# Side-chain replacements in a minibinder against a tRNA-binding domain

The target is the tRNA-binding domain of the phenylalanine–tRNA ligase beta subunit from Mycoplasma genitalium. Its site spans helices, strands and loops, with aromatic and aliphatic side chains alongside acidic ones.

Target sequence: FNSPDYLQLAKVVSIQPHPHDNKLFICELQIDKNKFINVVSNANNINNPDNINKFVIVAKKGTELLNGLIVKTQNIKGIISEGILCSYIDINPFSRQIIEKTEVADAIIIDHVS

Starting minibinder, 76 residues: QRERERERERRQALIDFQILINLANKFAKDKEKRKKLKKKIKENKKMYVKIFKKAGDEEMVEIVKKYAKKVLKKLD

Computed backbone of the complex, before any changes:
Amino acid sequence: FNSPDYLQLAKVVSIQPHPHDNKLFICELQIDKNKFINVVSNANNINNPDNINKFVIVAKKGTELLNGLIVKTQNIKGIISEGILCSYIDINPFSRQIIEKTEVADAIIIDHVS
Amino acid sequence: QRERERERERRQALIDFQILINLANKFAKDKEKRKKLKKKIKENKKMYVKIFKKAGDEEMVEIVKKYAKKVLKKLD
């Protein structure tokens, strides 16, 4: 999983329900000063207002995840998604020794970036 | 080319340590997971210090040492 140029810390700006699927959420992410993308996610832990202003790890198009999936820009039921929100097991093999089974579908959420 | 690779390694190191900080915050009270985390943090510190010293990136050497020390202190 050695394509770090496609992984990026991004600040969660907003989280909105998907208009056409109540299990999906549209996440507006700040990836740089004045640069924003939308990512559609079904992560179990994403729909929480406490996540606003916290950080996630975005895999942008071209990223190969540990399970072999190559990330693409997608049209998900009418909403363009520009990446995915990484779980621990998507990008970090060591984390499998640490996280609980109930957390494998959770997005990595970081409270503070130093 | 070399600057692009240098930036890639810096980003990888920062992401790796942010993941370990996050896991330490969540699982520091689990004795067995704390032990595994300490070991992994020490391994990552050694690896990235070696990489950045070889590259002459003394700023990142100090950043890596600071992150590792901060997280290890939280774990004991």

Every structure and effect described here comes from computational prediction, and none is measured. All replacements are in the binder, and each variant is built on and compared with the best design so far. Residues belong to the binder unless marked as the target's.

## Leu20Lys + Lys36His

With Leu20Lys + Lys36His, is binding tightened or loosened?

Loosened, by the look of the prediction. Leu20 in helix 1 rests against target Phe94, whereas lysine there finds no lasting partner. In helix 2, position 36 leaves target Phe94 and Ile98 and hydrogen-bonds to target Glu64. The binder sits differently, perhaps because it has lost nonpolar contact.

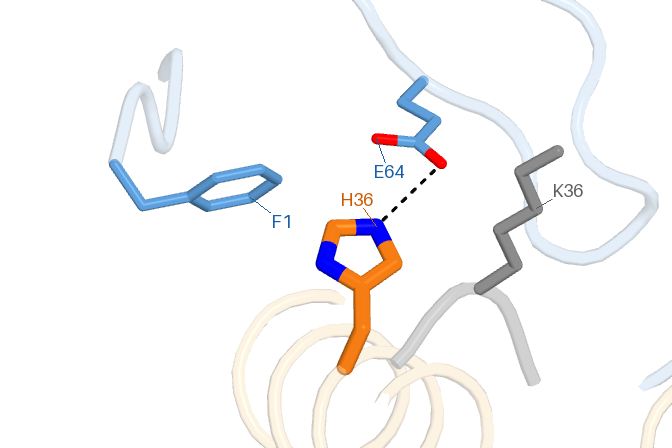
Lys36His is shown near target Phe1 and Glu64 with the old binder overlaid on the new pose, the old side chain gray, the new one orange and target residues blue. Dashes in these pictures mark polar contacts in a single prediction; some don't hold up in repeat predictions, and the text doesn't count them.

## Arg8Tyr + Phe27Ala + Lys36Leu

Is this variant likely to gain or lose affinity?

It is predicted to gain, and all three replacements carry forward. Position 8 exchanges a salt bridge with target Asp5 for packing against target Tyr6. Ala27 gives up most of phenylalanine's contact with target Ile98 and Ile99, while Leu36 offers target Phe94 a wholly nonpolar neighbour. Elsewhere, Asn22 and Lys26 settle against target Tyr88, and Leu20 leaves target Phe94. No single replacement can be credited.

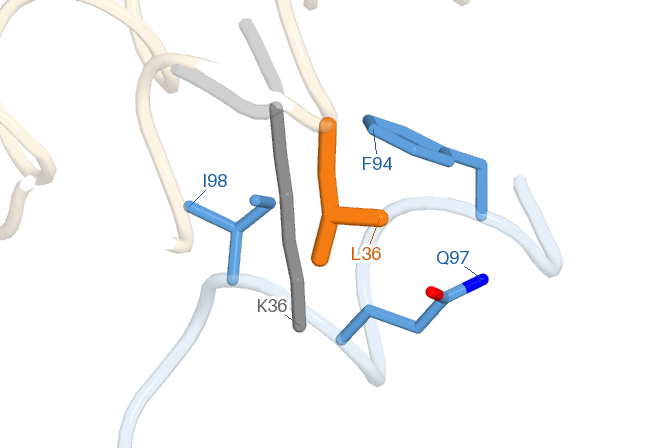
Lys36Leu is shown with target Phe94, Gln97 and Ile98.

## Lys26Arg + Lys33Val + Lys40Val

Which tag fits this variant: better, worse or tie?

Worse, by a wide predicted margin. Lys26 and Lys33 form salt bridges with target Glu103 and Glu100 respectively, and Lys40 lies against target Phe94. Valine lacks lysine's reach and charge, a plausible cause, though the variant cannot be placed reliably on the target.

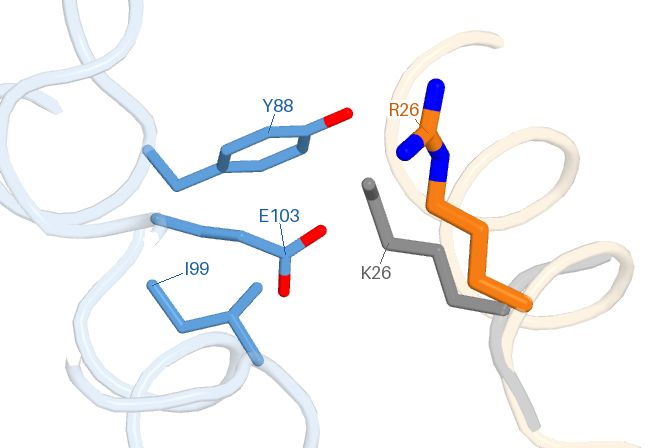
Lys26Arg is overlaid on the earlier pose beside target Tyr88 and Glu103.

## Gln12Leu + Lys26His

Does Gln12Leu + Lys26His raise, lower or preserve binding?

It lowers predicted binding sharply. Gln12 only grazes target Leu7, but Lys26 both leans on target Tyr88 and pairs with target Glu103. Histidine, shorter and mostly uncharged, probably cannot do both. The new contacts are uncertain.

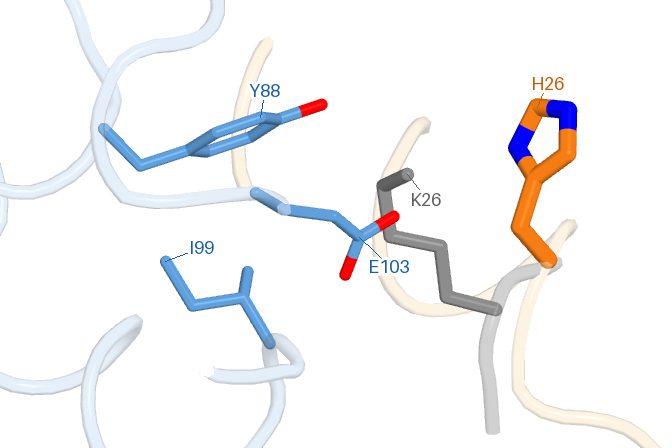
Lys26His is overlaid on the earlier pose beside target Tyr88 and Glu103.

## Arg4Leu + Lys33Trp

Is Arg4Leu + Lys33Trp favourable or unfavourable for binding?

Strongly unfavourable, as modelled. Arg4 hardly reaches the target, whereas Lys33 pairs with target Glu100 and hydrogen-bonds to the backbone of target Ile98. Tryptophan cannot supply that salt bridge, which may be why no dependable arrangement emerges.

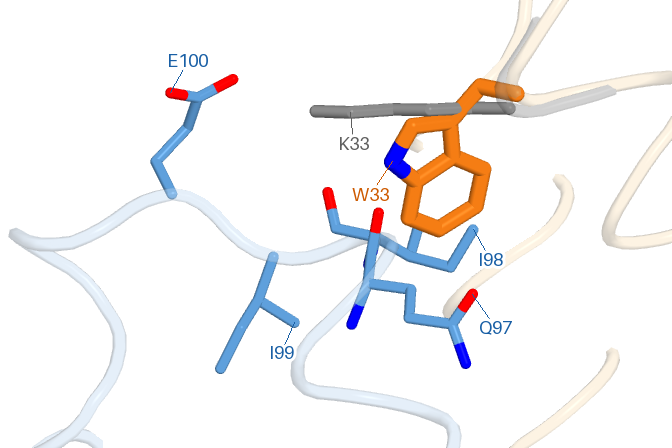
Lys33Trp is overlaid on the earlier pose beside target Ile98 and Glu100.

## Gln12Phe + Ile19Asn + Leu23Val

Would these replacements be worth keeping for binding?

No, predicted binding declines steeply. Ile19 nestles among target Ile57, Tyr88, Ile91, Asn92 and Ile108, and Leu23 among target Tyr88, Phe94, Ser95 and Ile98. Polar asparagine and shorter valine probably undermine this largely hydrophobic core. Without a trustworthy pose, Phe12's part is unknown.

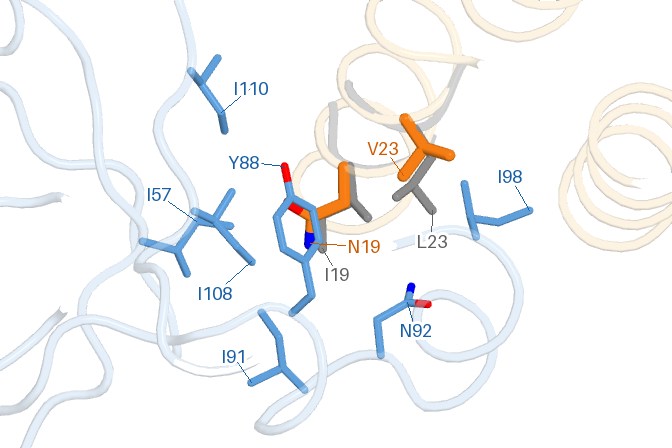
Ile19Asn + Leu23Val is overlaid on the earlier pose among target Ile57, Tyr88, Ile91 and Ile98.

## Arg11Tyr + Ile19Tyr

With Arg11Tyr + Ile19Tyr, is binding tightened or loosened?

Greatly loosened, the prediction suggests. Replacing Arg11 removes a like charge near target Lys60, but tyrosine may be too large for the space Ile19 fills. The binder's placement is too uncertain to confirm this.

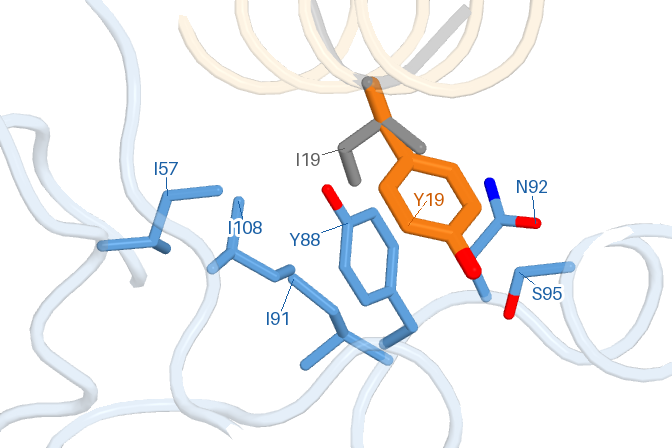
Ile19Tyr is overlaid on the earlier pose among target Ile57, Tyr88 and Ile91.

## Ile15Gln + Lys26Tyr + Leu37Ser

Is this variant likely to gain or lose affinity?

It is expected to lose a great deal. Ile15 touches target Leu7 and Ile57, and Leu37 touches target Phe94 and Ile98. Both become polar, while position 26 loses the charge that pairs with target Glu103. Any of these could contribute, and the new interface is unresolved.

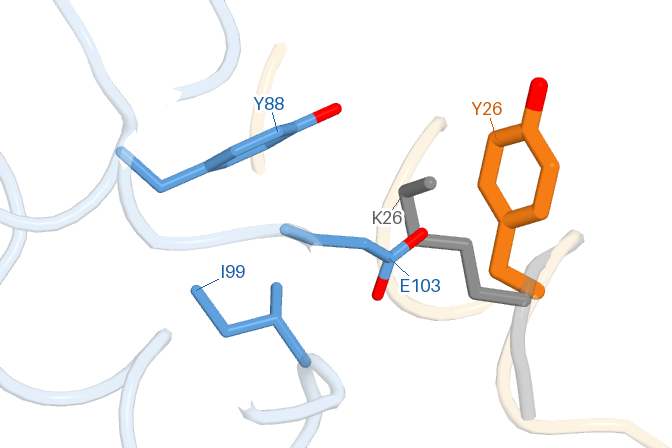
Lys26Tyr is overlaid on the earlier pose beside target Tyr88 and Glu103.

## Arg11Tyr + Lys70Met

Is this variant better, worse or a tie?

Much worse, as computed. Tyr11 removes the positive charge near target Lys60, lies against target Gln8 and hydrogen-bonds to the backbone of target Leu9. Position 70, in helix 3, has no stable target contact before or after. These contacts do not explain the loss.

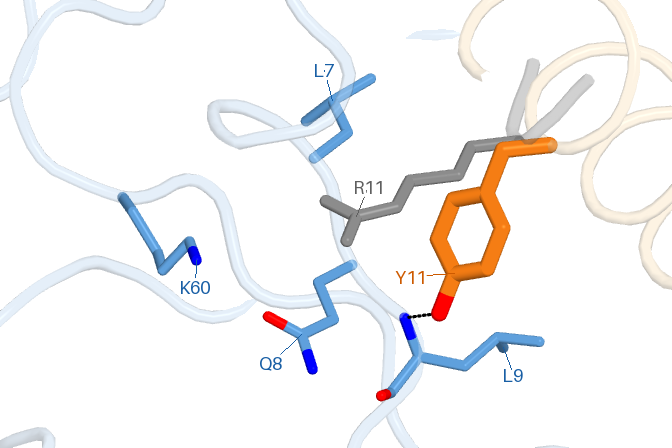
Arg11Tyr is shown with target Gln8, Leu9 and Lys60.

## Leu23Phe + Lys33Ile

Does Leu23Phe + Lys33Ile raise, lower or preserve binding?

It lowers modelled binding severely, leaving no credible pose. Phenylalanine may crowd Leu23's place beside target Tyr88 and Phe94. Isoleucine's side chain can reproduce neither Lys33's salt bridge nor its hydrogen bond.

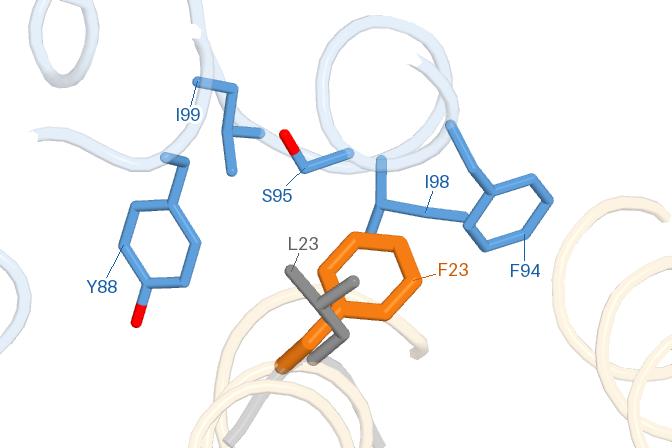
Leu23Phe is overlaid on the earlier pose among target Tyr88, Phe94 and Ile98.

## Leu14Ile + Ile21Arg

Is Leu14Ile + Ile21Arg favourable or unfavourable for binding?

Favourable in the prediction, and the pair joins the best design so far. Neither original helix 1 residue engages the target consistently. Ile14 just brushes target Leu9, while Arg21 hydrogen-bonds to the backbone of target His112. Arginine's length and donor groups seem suited to this loop, though its effect is not isolated.

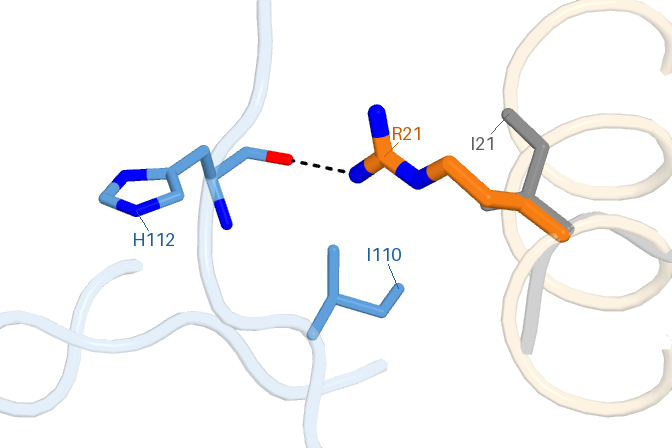
Ile21Arg is shown with target Ile110 and His112.

## Ile15Tyr + Lys26Phe + Leu36Trp

Would these replacements be worth keeping for binding?

No, computed binding falls heavily. Ile15 fits against target Leu7, Gln8, Leu9 and Ile57, and Leu36 against target Phe94. Large rings may not fit there, and Phe26 cannot form a salt bridge with target Glu103. Where the variant sits is unclear.

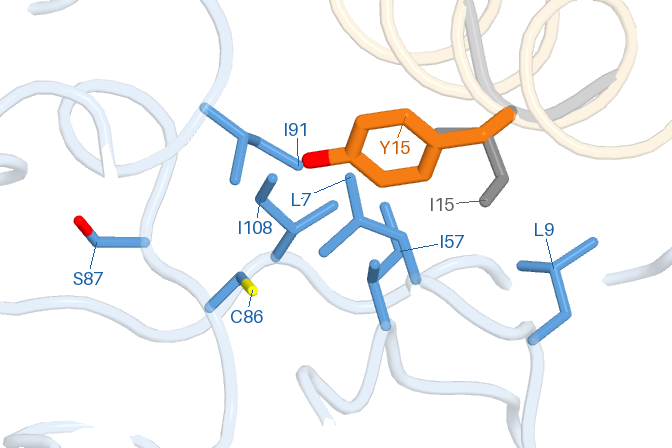
Ile15Tyr is overlaid on the earlier pose among target Leu7, Leu9 and Ile57.

## Glu5Gln + Leu23Gln + Lys33Tyr

With these replacements, is binding tightened or loosened?

Much loosened, going by the prediction. Glu5 has no regular target partner, so the likelier causes are polar glutamine in Leu23's hydrophobic surroundings and the loss of Lys33's charge beside target Glu100. No reliable pose is available to check this.

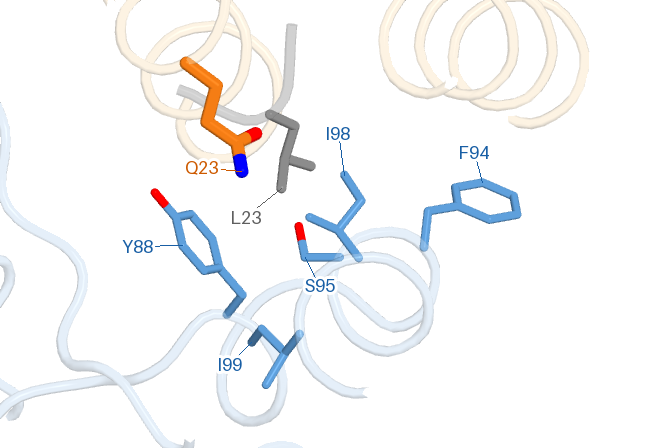
Leu23Gln is shown with target Tyr88, Phe94 and Ile98.

## Tyr8Gln + Arg11Leu + Asn22Glu

Is this variant likely to gain or lose affinity?

It is predicted to lose affinity. Asn22 hydrogen-bonds to target Tyr88 and the backbone of target Ile109, whereas Glu22 only rests against target Ile110, perhaps because it lacks the amide donor. Gln8 makes fuller contact with target Asp5, and position 11 trades target Gln8 for a glancing touch on target Leu7.

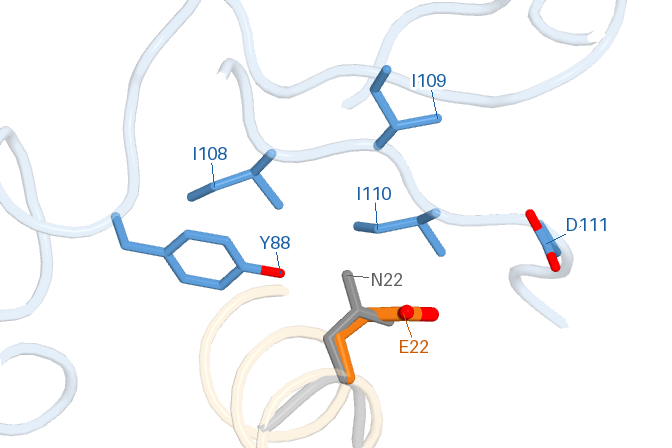
Asn22Glu is shown with target Tyr88, Ile109 and Ile110.

## Ile15Met + Leu23Tyr

Which tag fits this variant: better, worse or tie?

Worse, and by a large computed margin. Met15 retains isoleucine's partners. Tyr23 keeps leucine's, adds target Phe1 and hydrogen-bonds to target Ser95, while Gln12 and Asp16 bond to the backbone of target Ser3. However, Ile19 loses target Tyr88, Asn92 and Ile108, suggesting that the new contacts come at the core's expense.

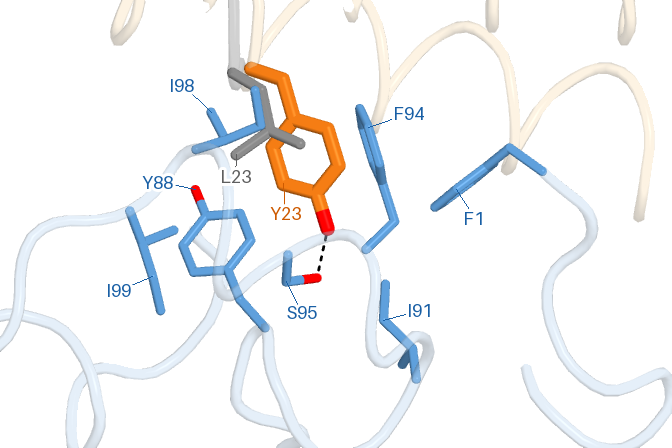
Leu23Tyr is shown with target Phe1, Tyr88, Phe94 and Ser95.

## Gln12Met + Leu36Ala

Does Gln12Met + Leu36Ala raise, lower or preserve binding?

It roughly preserves predicted binding and is not carried forward. Met12 meets target Leu7 more fully than glutamine does, and Ala36 still reaches target Phe94. Arg4 gains a salt bridge with target Asp5, and Arg11 a hydrogen bond to target Leu7's backbone. The replacements may each be neutral or may cancel.

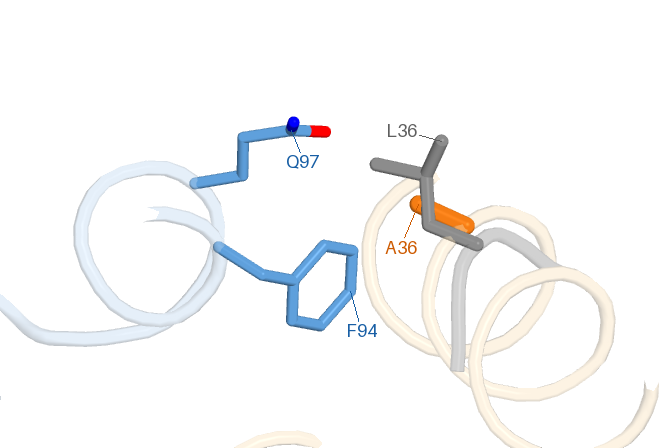
Leu36Ala is shown with target Phe94 and Gln97.

## Gln12Ile + Gln18Leu

Is Gln12Ile + Gln18Leu favourable or unfavourable for binding?

Favourable, as modelled, and both are kept. Ile12 sits against target Leu7, and Leu18 adds target Leu9 to glutamine's contact with target Ile110, although Ile15 loses target Leu9. Aliphatic side chains plausibly suit these strand leucines. Tyr8 and Arg11 also gain hydrogen bonds to the target backbone at Leu7, as does Arg21 at target Ser114.

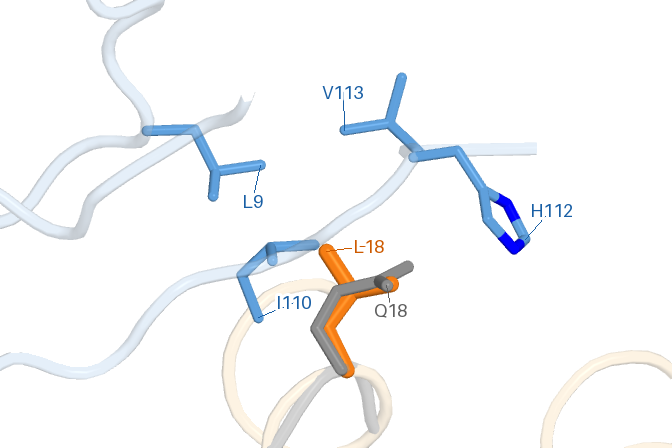
Gln18Leu is shown with target Leu9 and Ile110.

## What this target wants from a binder

The best design overall carries Arg8Tyr + Gln12Ile + Leu14Ile + Gln18Leu + Ile21Arg + Phe27Ala + Lys36Leu. It is predicted to bind far better than the start, with a confidently modelled interface.

Final sequence: QREREREYERRIAIIDFLILRNLANKAAKDKEKRKLLKKKIKENKKMYVKIFKKAGDEEMVEIVKKYAKKVLKKLD

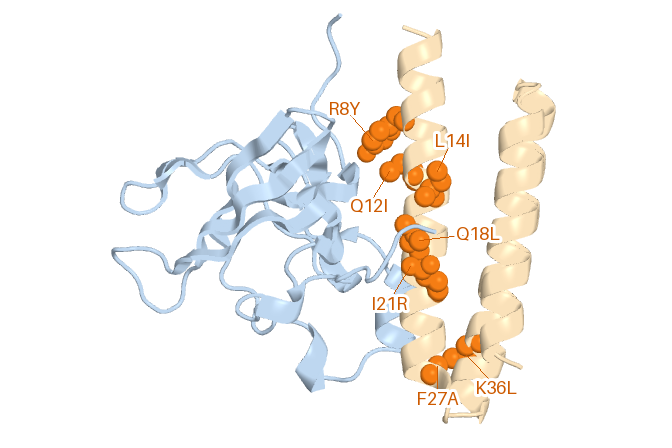
The final complex shows the target in pale blue and the binder in pale orange, with side chains that differ from the start as orange spheres.

The predictions favour medium-sized aliphatic side chains along helix 1, with Ile19 and Leu23 at the centre and Ile12, Ile15 and Leu18 towards the target's strand leucines. Leu20, Leu36, Leu37 and Lys40 surround target Phe94.

Around this core, they favour Lys26 and Lys33 opposite target Glu103 and Glu100, Asn22 for hydrogen bonds to target Tyr88 and Ile109, and Tyr8, Arg11 and Arg21 for bonds to the target backbone.

They argue against polar or aromatic residues at positions 15, 19 and 23, and against replacing Arg11, Asn22, Lys26 or Lys33. Because every variant combines replacements, these preferences for individual positions remain inferences.